# Nanobody mutations against a Thermomonas GIY-YIG nuclease family protein

Target, a GIY-YIG nuclease family protein from Thermomonas: MTDGWHLYLLRCRDGSLYAGIATDVERRFRQHAAGTGAKYTRSHPPECVLGSRAYPDRGSALRAECALKRQPKARKLGWLLDGADAAQAGASQPS

Starting nanobody binder, numbered sequentially along its chain: QVQLVETGGGLVQAGGSLRLSCATSGFTLTRYVAGWYRQAPGKERELVASINVQGMTYYADSVKGRFTISRDNAKNTISLEMNSLKPDDTAVYYCNIGDVSTGLPDNWGQGTQVTVSS

In silico complex, binder last:
């Protein structure tokens, strides 16, 4: 039985970005919009989900979240959408 | 420079349908979130629907189940299909494309008027 953990990236109304993980991104977004999600999004109301990506488990989603947060703002969405695909394509070749 | 041209507005009876279209040029839709916003007189502009590059959609609660946003990357168009229209949907509708590097949409067109009569 596998849990559906997702890393997601929000755009807030002030133009800032928020990254998080969840099993249900739509529900988590509604929590953020209602002010019951996170401290940051209470003072930075969210506007939309820019993108998300599924991971096999919570641990891998958390590691990906850390990696996403290290990306420059302008590269975060691209990293989320494309970087894991390139890594997954070569995931069977450990070095 | 990105250019956005909204079309498809008009006068319609309550319960009716309209399809708005937004032609985009000078830009590729594959890396951005596209959205439809509306502004009624005396109110702030609000996000009504959005679609991201993965096809994930968001709808304001007031329109959920009645409106459908779609994107055609080959034609560089964004559409909003509006069904079961209500007088409260009366507003000027705007499309916009935000990317993460700019933060907020800051280049608005004239929009297209939607008027729903009772």
């Amino acid at each position: 039985m596998t849990d559906g953990w997702h890393l997601y990236l929000l755009r807030c109304r002030d133009g800032s970005l928020y990254a998080g993980i969840a099993t249900d991104v739509e529900r988590r977004f509604r929590q953020h919009a209602a002010g019951t999600g996170a401290k940051y999004t209470r003072s930075h109301p969210p506007e939309c989900v820019l993108g998300s990506r599924a991971y096999p488990d919570r641990g891998s989603a958390l590691r990906a979240e850390c990696a996403l947060k290290r990306q420059p703002k302008a590269r975060k969405l691209g990293w989320l959408l494309d970087g894991a695909d390139a890594a997954q394509a070569g995931a069977s070749q450990p070095s | 420079q990105v250019q956005l041209v909204e079309t498809g507005g008009g006068l319609v009876q309550a319960g009716g349908s309209l399809r708005l279209s937004c032609a985009t040029s000078g830009f590729t839709l594959t890396r951005y979130v596209a959205g439809w916003y509306r502004q009624a007189p005396g109110k702030e502009r609000e996000l009504v629907a959005s679609i991201n590059v993965q096809g994930m959609t968001y709808y304001a609660d007031s329109v959920k189940g009645r409106f459908t946003i779609s994107r055609d990357n080959a034609k560089n168009t964004i559409s909003l299909e509006m069904n079961s229209l209500k007088p409260d949907d009366t507003a000027v509708y705007y499309c916009n494309i935000g990317d993460v590097s700019t933060g907020l949409p800051d280049n608005w067109g004239q929009g297209t008027q939607v008027t729903v009569s009772s």

All structures here are predictions, and each mutation's effect on binding is computed from them rather than measured.

## Candidate 1

Q: What does N52S + V53L + G98D do to the starting design, the first reference?

A: It ranks far worse. In the reference, binder Asn52 hydrogen-bonds to the backbone of target Val49 and rests against Leu50, while binder Val53 meets target Leu81. The shorter serine may not reach that backbone, but the candidate has no reliable pose to check.

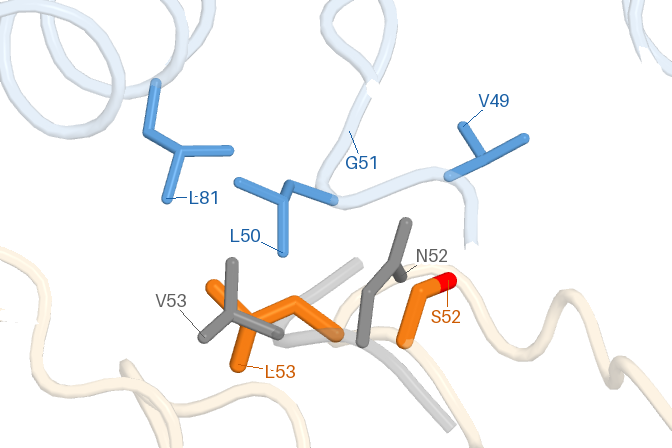
N52S and V53L near target Val49, Leu50 and Leu81, with old side chains gray, new ones orange and target residues blue. Here and below, any dashes link polar atoms that lie close in one sampled model; the text goes by what most predictions agree on, which may be fewer bonds.

## Candidate 2

Q: How does R31Y + M56Y + Y58N + G103L fare?

A: Predicted affinity falls sharply, and the binder cannot be placed with confidence. Tyrosine lacks the charge for the salt bridge from CDR1 Arg31 to target Asp82. The mutations also replace CDR2 Met56, which lies against target Glu26 and Val49, and Tyr58, against target Phe29, so the cause is unresolved.

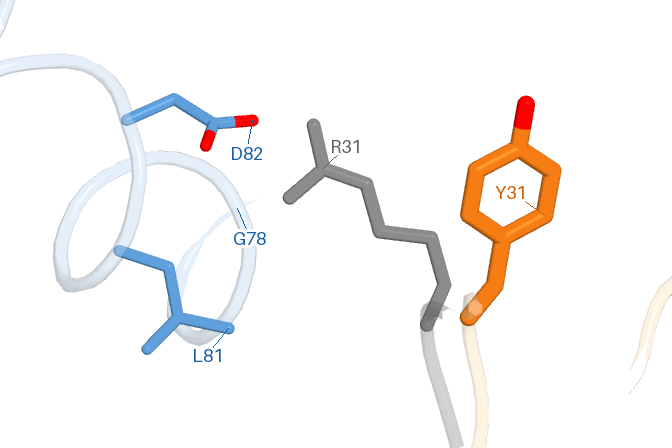
R31Y overlaid on the reference pose near target Leu81 and Asp82.

## Candidate 3

Q: What follows from Y58S + T102S?

A: The ranking is essentially unchanged, and the reference stays. Binder Ser58 only grazes target Phe29, where tyrosine made fuller contact, and CDR3 position 102 has no lasting contact either way. The aromatic ring at 58 therefore seems dispensable.

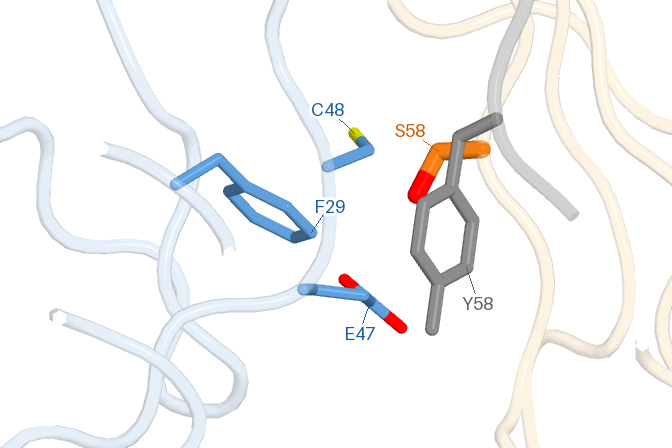
Y58S beside target Phe29, Glu47 and Cys48.

## Candidate 4

Q: What is the effect of R31K + N52G + G103K?

A: The set is predicted to destabilize the complex greatly, leaving no trustworthy pose. Binder Lys31 retains a positive charge, but Gly52 has no side chain to bond with the backbone of target Val49. Binder Lys103 also brings a positive charge near target Arg11. Either could contribute.

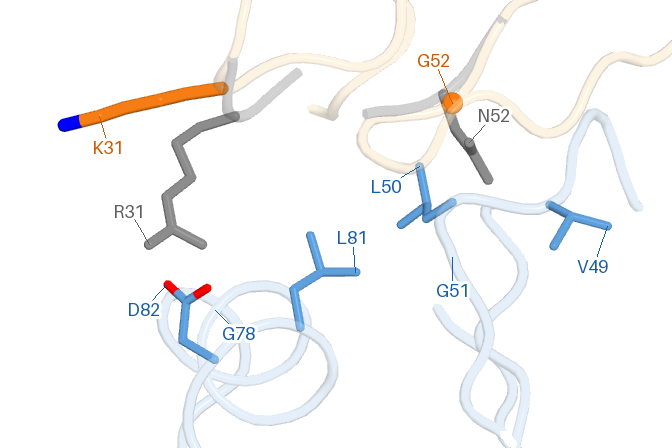
N52G and R31K overlaid on the reference pose near target Val49, Leu50 and Asp82.

## Candidate 5

Q: How does S50G + G98L + D99T + L104I compare?

A: It is computed to be highly unfavorable. Binder Ser50 and Gly98 only brush target Cys48 and Arg11, respectively, Asp99 has no steady partner, and Leu104 sits against target Gly15. These modest contacts do not explain the drop, and the new pose is uncertain.

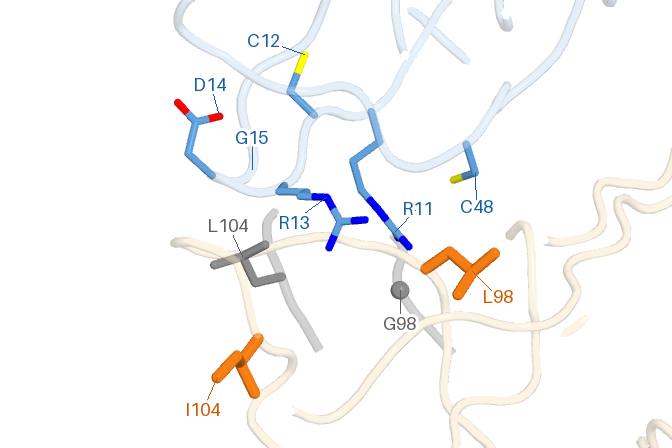
L104I and G98L overlaid on the reference pose near target Arg11 and Gly15.

## Candidate 6

Q: What happens with Q54H + M56Y + V100G?

A: Predicted affinity falls steeply, with no dependable placement. CDR2 Gln54 normally hydrogen-bonds to the backbone of target Ser52 and touches Gly51 and Leu81, an arrangement the stiffer histidine may not reproduce. Glycine removes the CDR3 side chain that covers target Leu77. Neither effect can be separated from M56Y.

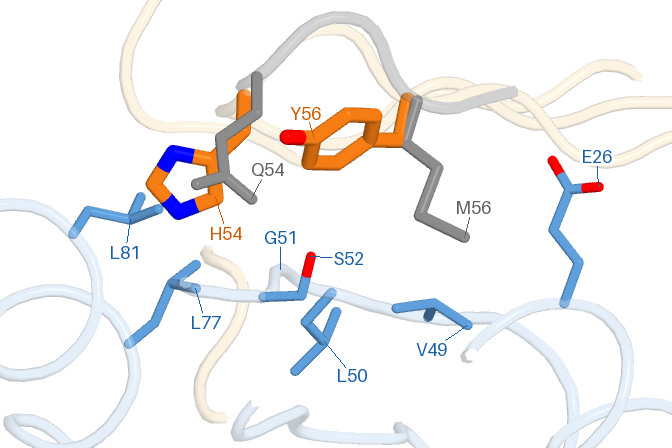
M56Y and Q54H overlaid on the reference pose near target Glu26, Val49 and Ser52.

## Candidate 7

Q: Where does T30S + A34P + D99S + L104R rank?

A: It ranks far below the reference, without a credible pose. Of these binder positions, only Leu104 has a steady contact, with target Gly15. Arginine there might be repelled by nearby target Arg13, or Pro34 might distort the nanobody's own strand.

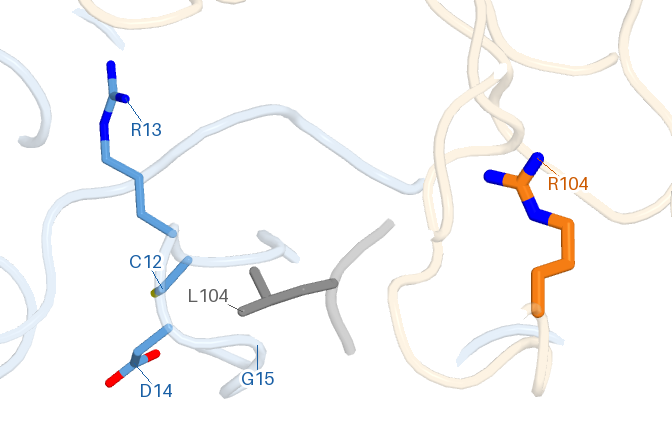
L104R overlaid on the reference pose near target Arg13, Asp14 and Gly15.

## Candidate 8

Q: What about N52L + L104A?

A: The pair ranks worse, and its pose is doubtful. Leucine resembles binder Asn52 in size but cannot make its side-chain hydrogen bond to target Val49. Alanine also trims the binder side chain facing target Gly15, so size or polarity could matter.

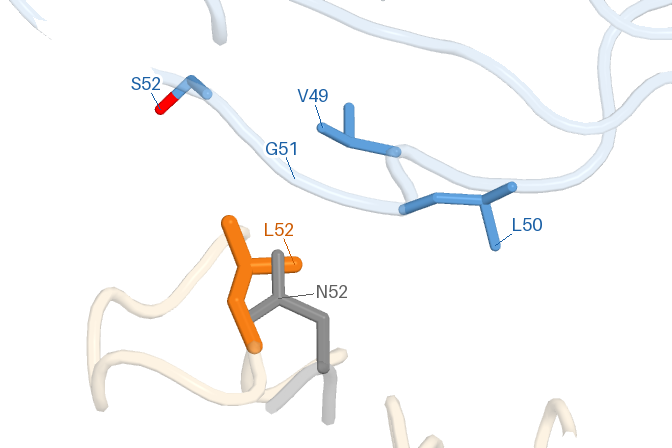
N52L beside target Val49, Leu50 and Gly51.

## Candidate 9

Q: What comes of V33I + M56F + Y58S + G103V?

A: The set is predicted to stabilize the complex and becomes the reference. CDR1 Ile33 reaches target Cys48 as well as Leu50. In CDR2, Phe56 adds target Val25 to methionine's partners Glu26 and Val49, and Ser58 still meets target Phe29.

Where glycine only skimmed target Arg11, CDR3 Val103 makes a backbone hydrogen bond to it and nestles against target Leu17 and Leu50. Fuller coverage of nonpolar surface probably helps, though no mutation is tested alone.

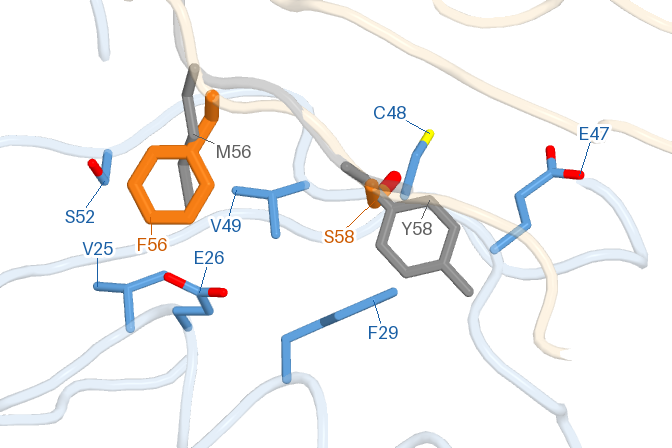
M56F and Y58S near target Val25, Glu26, Phe29 and Val49.

## Candidate 10

Q: How does the reference respond to F56M + S101D + V103G?

A: Predicted affinity drops substantially, and the pose becomes unreliable. Two mutations restore starting residues, removing the binder's ring beside target Val25 and its valine against target Leu17 and Leu50. Lost packing is a plausible cause, but binder position 101 also gains a negative charge near target Ala74.

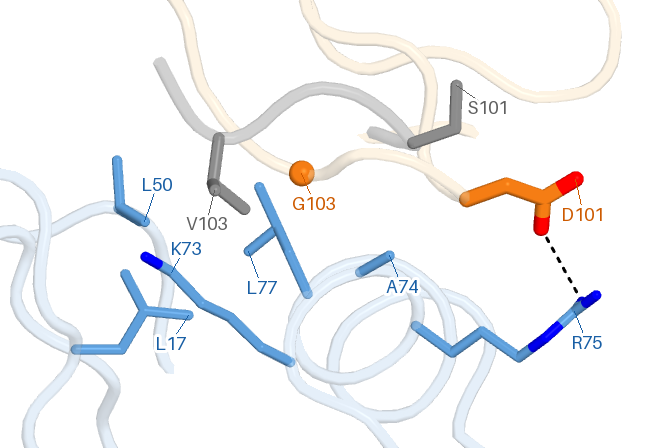
V103G and S101D near target Leu17, Leu50 and Ala74.

## Candidate 11

Q: What does I33V + S58R yield?

A: It is computed to be strongly unfavorable, with no convincing pose. Valine shortens the binder side chain spanning target Cys48 and Leu50. Since the starting design docks with Val33, the long, charged Arg58 beside target Phe29 is also a suspect.

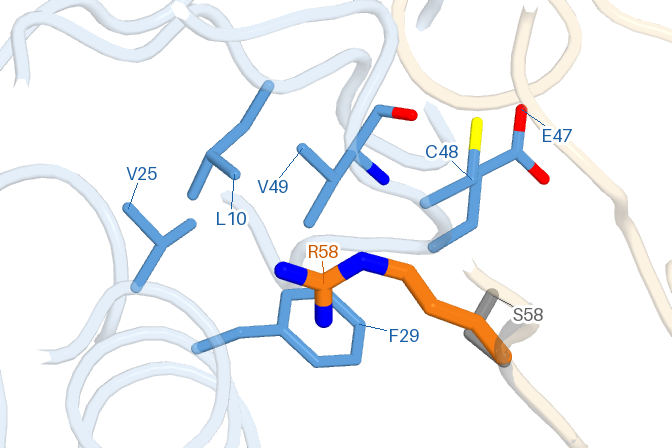
S58R overlaid on the reference pose near target Phe29, Glu47 and Cys48.

## Candidate 12

Q: How does G98T + L104T perform?

A: Predicted affinity rises, and both CDR3 threonines are carried forward. Binder Gly98 had no steady contact in the reference, and Leu104 lay against target Gly15. Now both positions lightly touch target Arg11. Small polar side chains may suit that charged neighbor, but such faint contacts explain little.

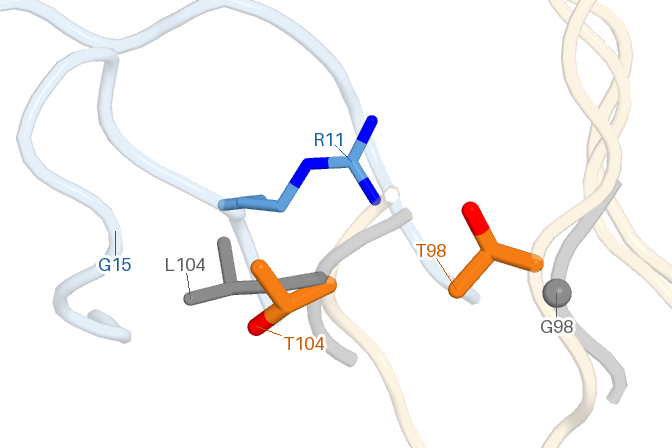
L104T and G98T near target Arg11 and Gly15.

## Candidate 13

Q: What is the result of D99S + S101R + P105E?

A: The trio ranks far better and becomes the reference, although its own contacts are sparse. Binder Ser99, like aspartate, has no steady partner. Arg101 grazes target Arg75 as well as Ala74, and Glu105 gives up proline's contact with target Arg11.

Elsewhere, binder Ile33 reaches target Leu77, framework Tyr37 hydrogen-bonds to target Glu47, and binder Val100 forms a backbone-to-backbone hydrogen bond with target Gly78. Binder Val53 and Gln54 leave target Leu81, and binder Val103 trades its bond to target Arg11 for one to Ala74. Removing proline and rearranging charges may let CDR3 settle against the target helix.

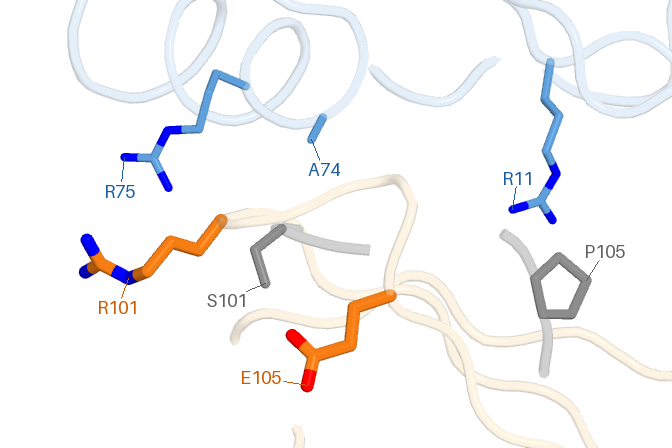
S101R and P105E near target Arg11, Ala74 and Arg75.

## Candidate 14

Q: How does I33V + S50L + N52Y + R101K turn out?

A: It is predicted to destabilize the complex severely, and the binder shifts. Binder Val33 only skims target Leu50 and Leu77, where isoleucine fit closely. Binder Tyr52 keeps asparagine's hydrogen bond to the backbone of target Val49 but loses the one to Leu50. The binder's new Leu50 and Lys101 make only faint contacts.

Binder Tyr37 and Gln54 lose their bonds to target Glu47 and Ser52, and a new salt bridge from framework Arg45 to target Glu47 apparently cannot compensate. Added CDR2 bulk may force the shift.

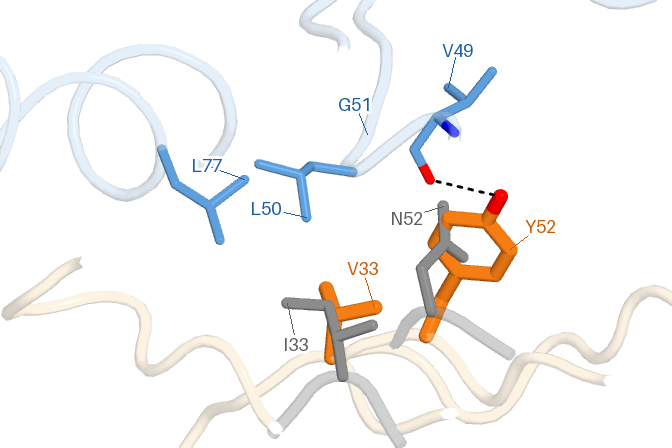
N52Y and I33V near target Val49, Leu50 and Leu77.

## Candidate 15

Q: What does I33W + N96M + V103A bring?

A: Predicted affinity falls a long way. Binder Trp33 touches target Arg11, Cys48 and Leu50 and hydrogen-bonds to the Val49 backbone, but leaves Leu77. Binder Met96 presses on target Arg11, which asparagine only brushed, while binder Ala103 keeps just a trace of valine's contact with target Ala74 and Leu77.

The pose moves, and binder Asn52 loses both its hydrogen bonds to the target strand. The large tryptophan may displace it.

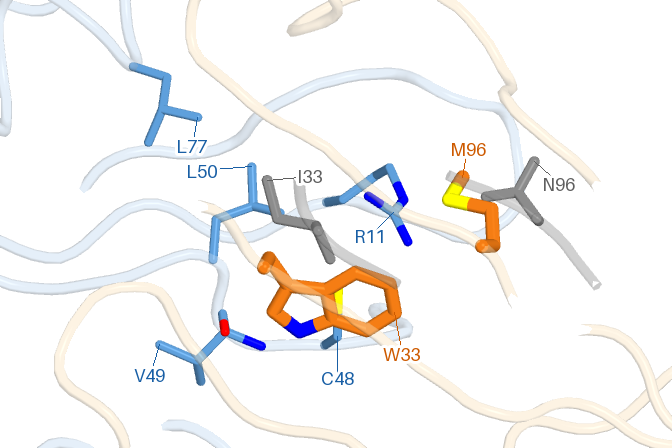
I33W and N96M near target Arg11, Val49 and Leu50.

## Candidate 16

Q: What happens with I33M + V100E?

A: The pair ranks far worse, and the reference stays. Binder Met33 contacts target Cys48 and Leu50 but not Leu77. Binder Glu100 hydrogen-bonds to the backbone of target Gly78 yet abandons valine's contacts with Leu77 and Leu81, probably because a carboxylate suits those leucines poorly. The binder shifts, and although its Val53 now reaches target Leu77, its Asn52 again loses both hydrogen bonds.

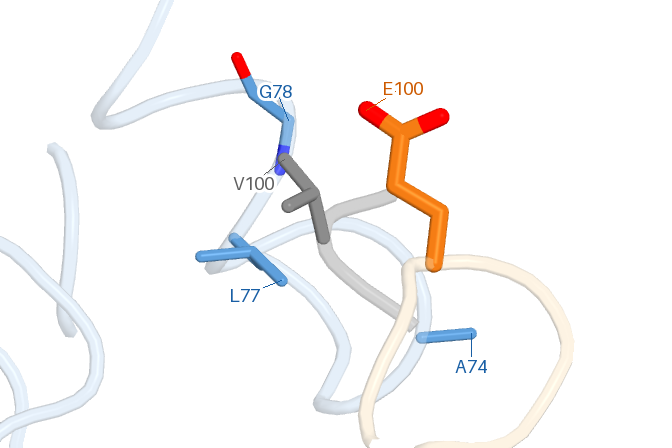
V100E near target Ala74, Leu77 and Gly78, with the earlier binder overlaid on the new pose.

## What the predictions favor

Candidate 13 is the best design overall. It ranks far better than the start, has a confidently predicted interface, and carries V33I + M56F + Y58S + G98T + D99S + S101R + G103V + L104T + P105E.

Final sequence: QVQLVETGGGLVQAGGSLRLSCATSGFTLTRYIAGWYRQAPGKERELVASINVQGFTSYADSVKGRFTISRDNAKNTISLEMNSLKPDDTAVYYCNITSVRTVTEDNWGQGTQVTVSS

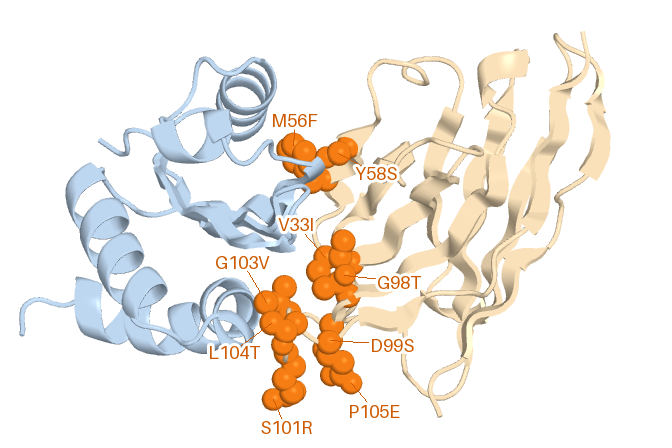
The whole final complex, target pale blue and binder pale orange, with side chains that differ from the start as orange spheres.

The predictions favor a binder that grips both the target strand from Glu47 to Ser52 and the helix from Lys73 to Asp82. Along the strand, they favor binder Asn52 bonding to the backbone of target Val49 and Leu50, and binder Gln54 to that of Ser52. Binder Phe56 covers target Glu26 and Val49, and a small serine suffices at 58.

Nonpolar target Leu77 appears to suit compact, branched side chains: binder Ile33, Val100 and Val103. The two valines also make backbone hydrogen bonds with target Gly78 and Ala74, and binder Thr104 rests against target Lys73 and Ala74. Target charges find polar partners in the binder: Arg31 for Asp82, Tyr37 and Thr98 for Arg11, and Tyr37 again for Glu47.

Because mutations come in groups, the warnings are inferences. The predictions disfavor replacing binder Asn52, exchanging Ile33 for a smaller, longer or bulkier residue, putting glycine or glutamate at 100, shrinking Val103, and placing arginine at 58.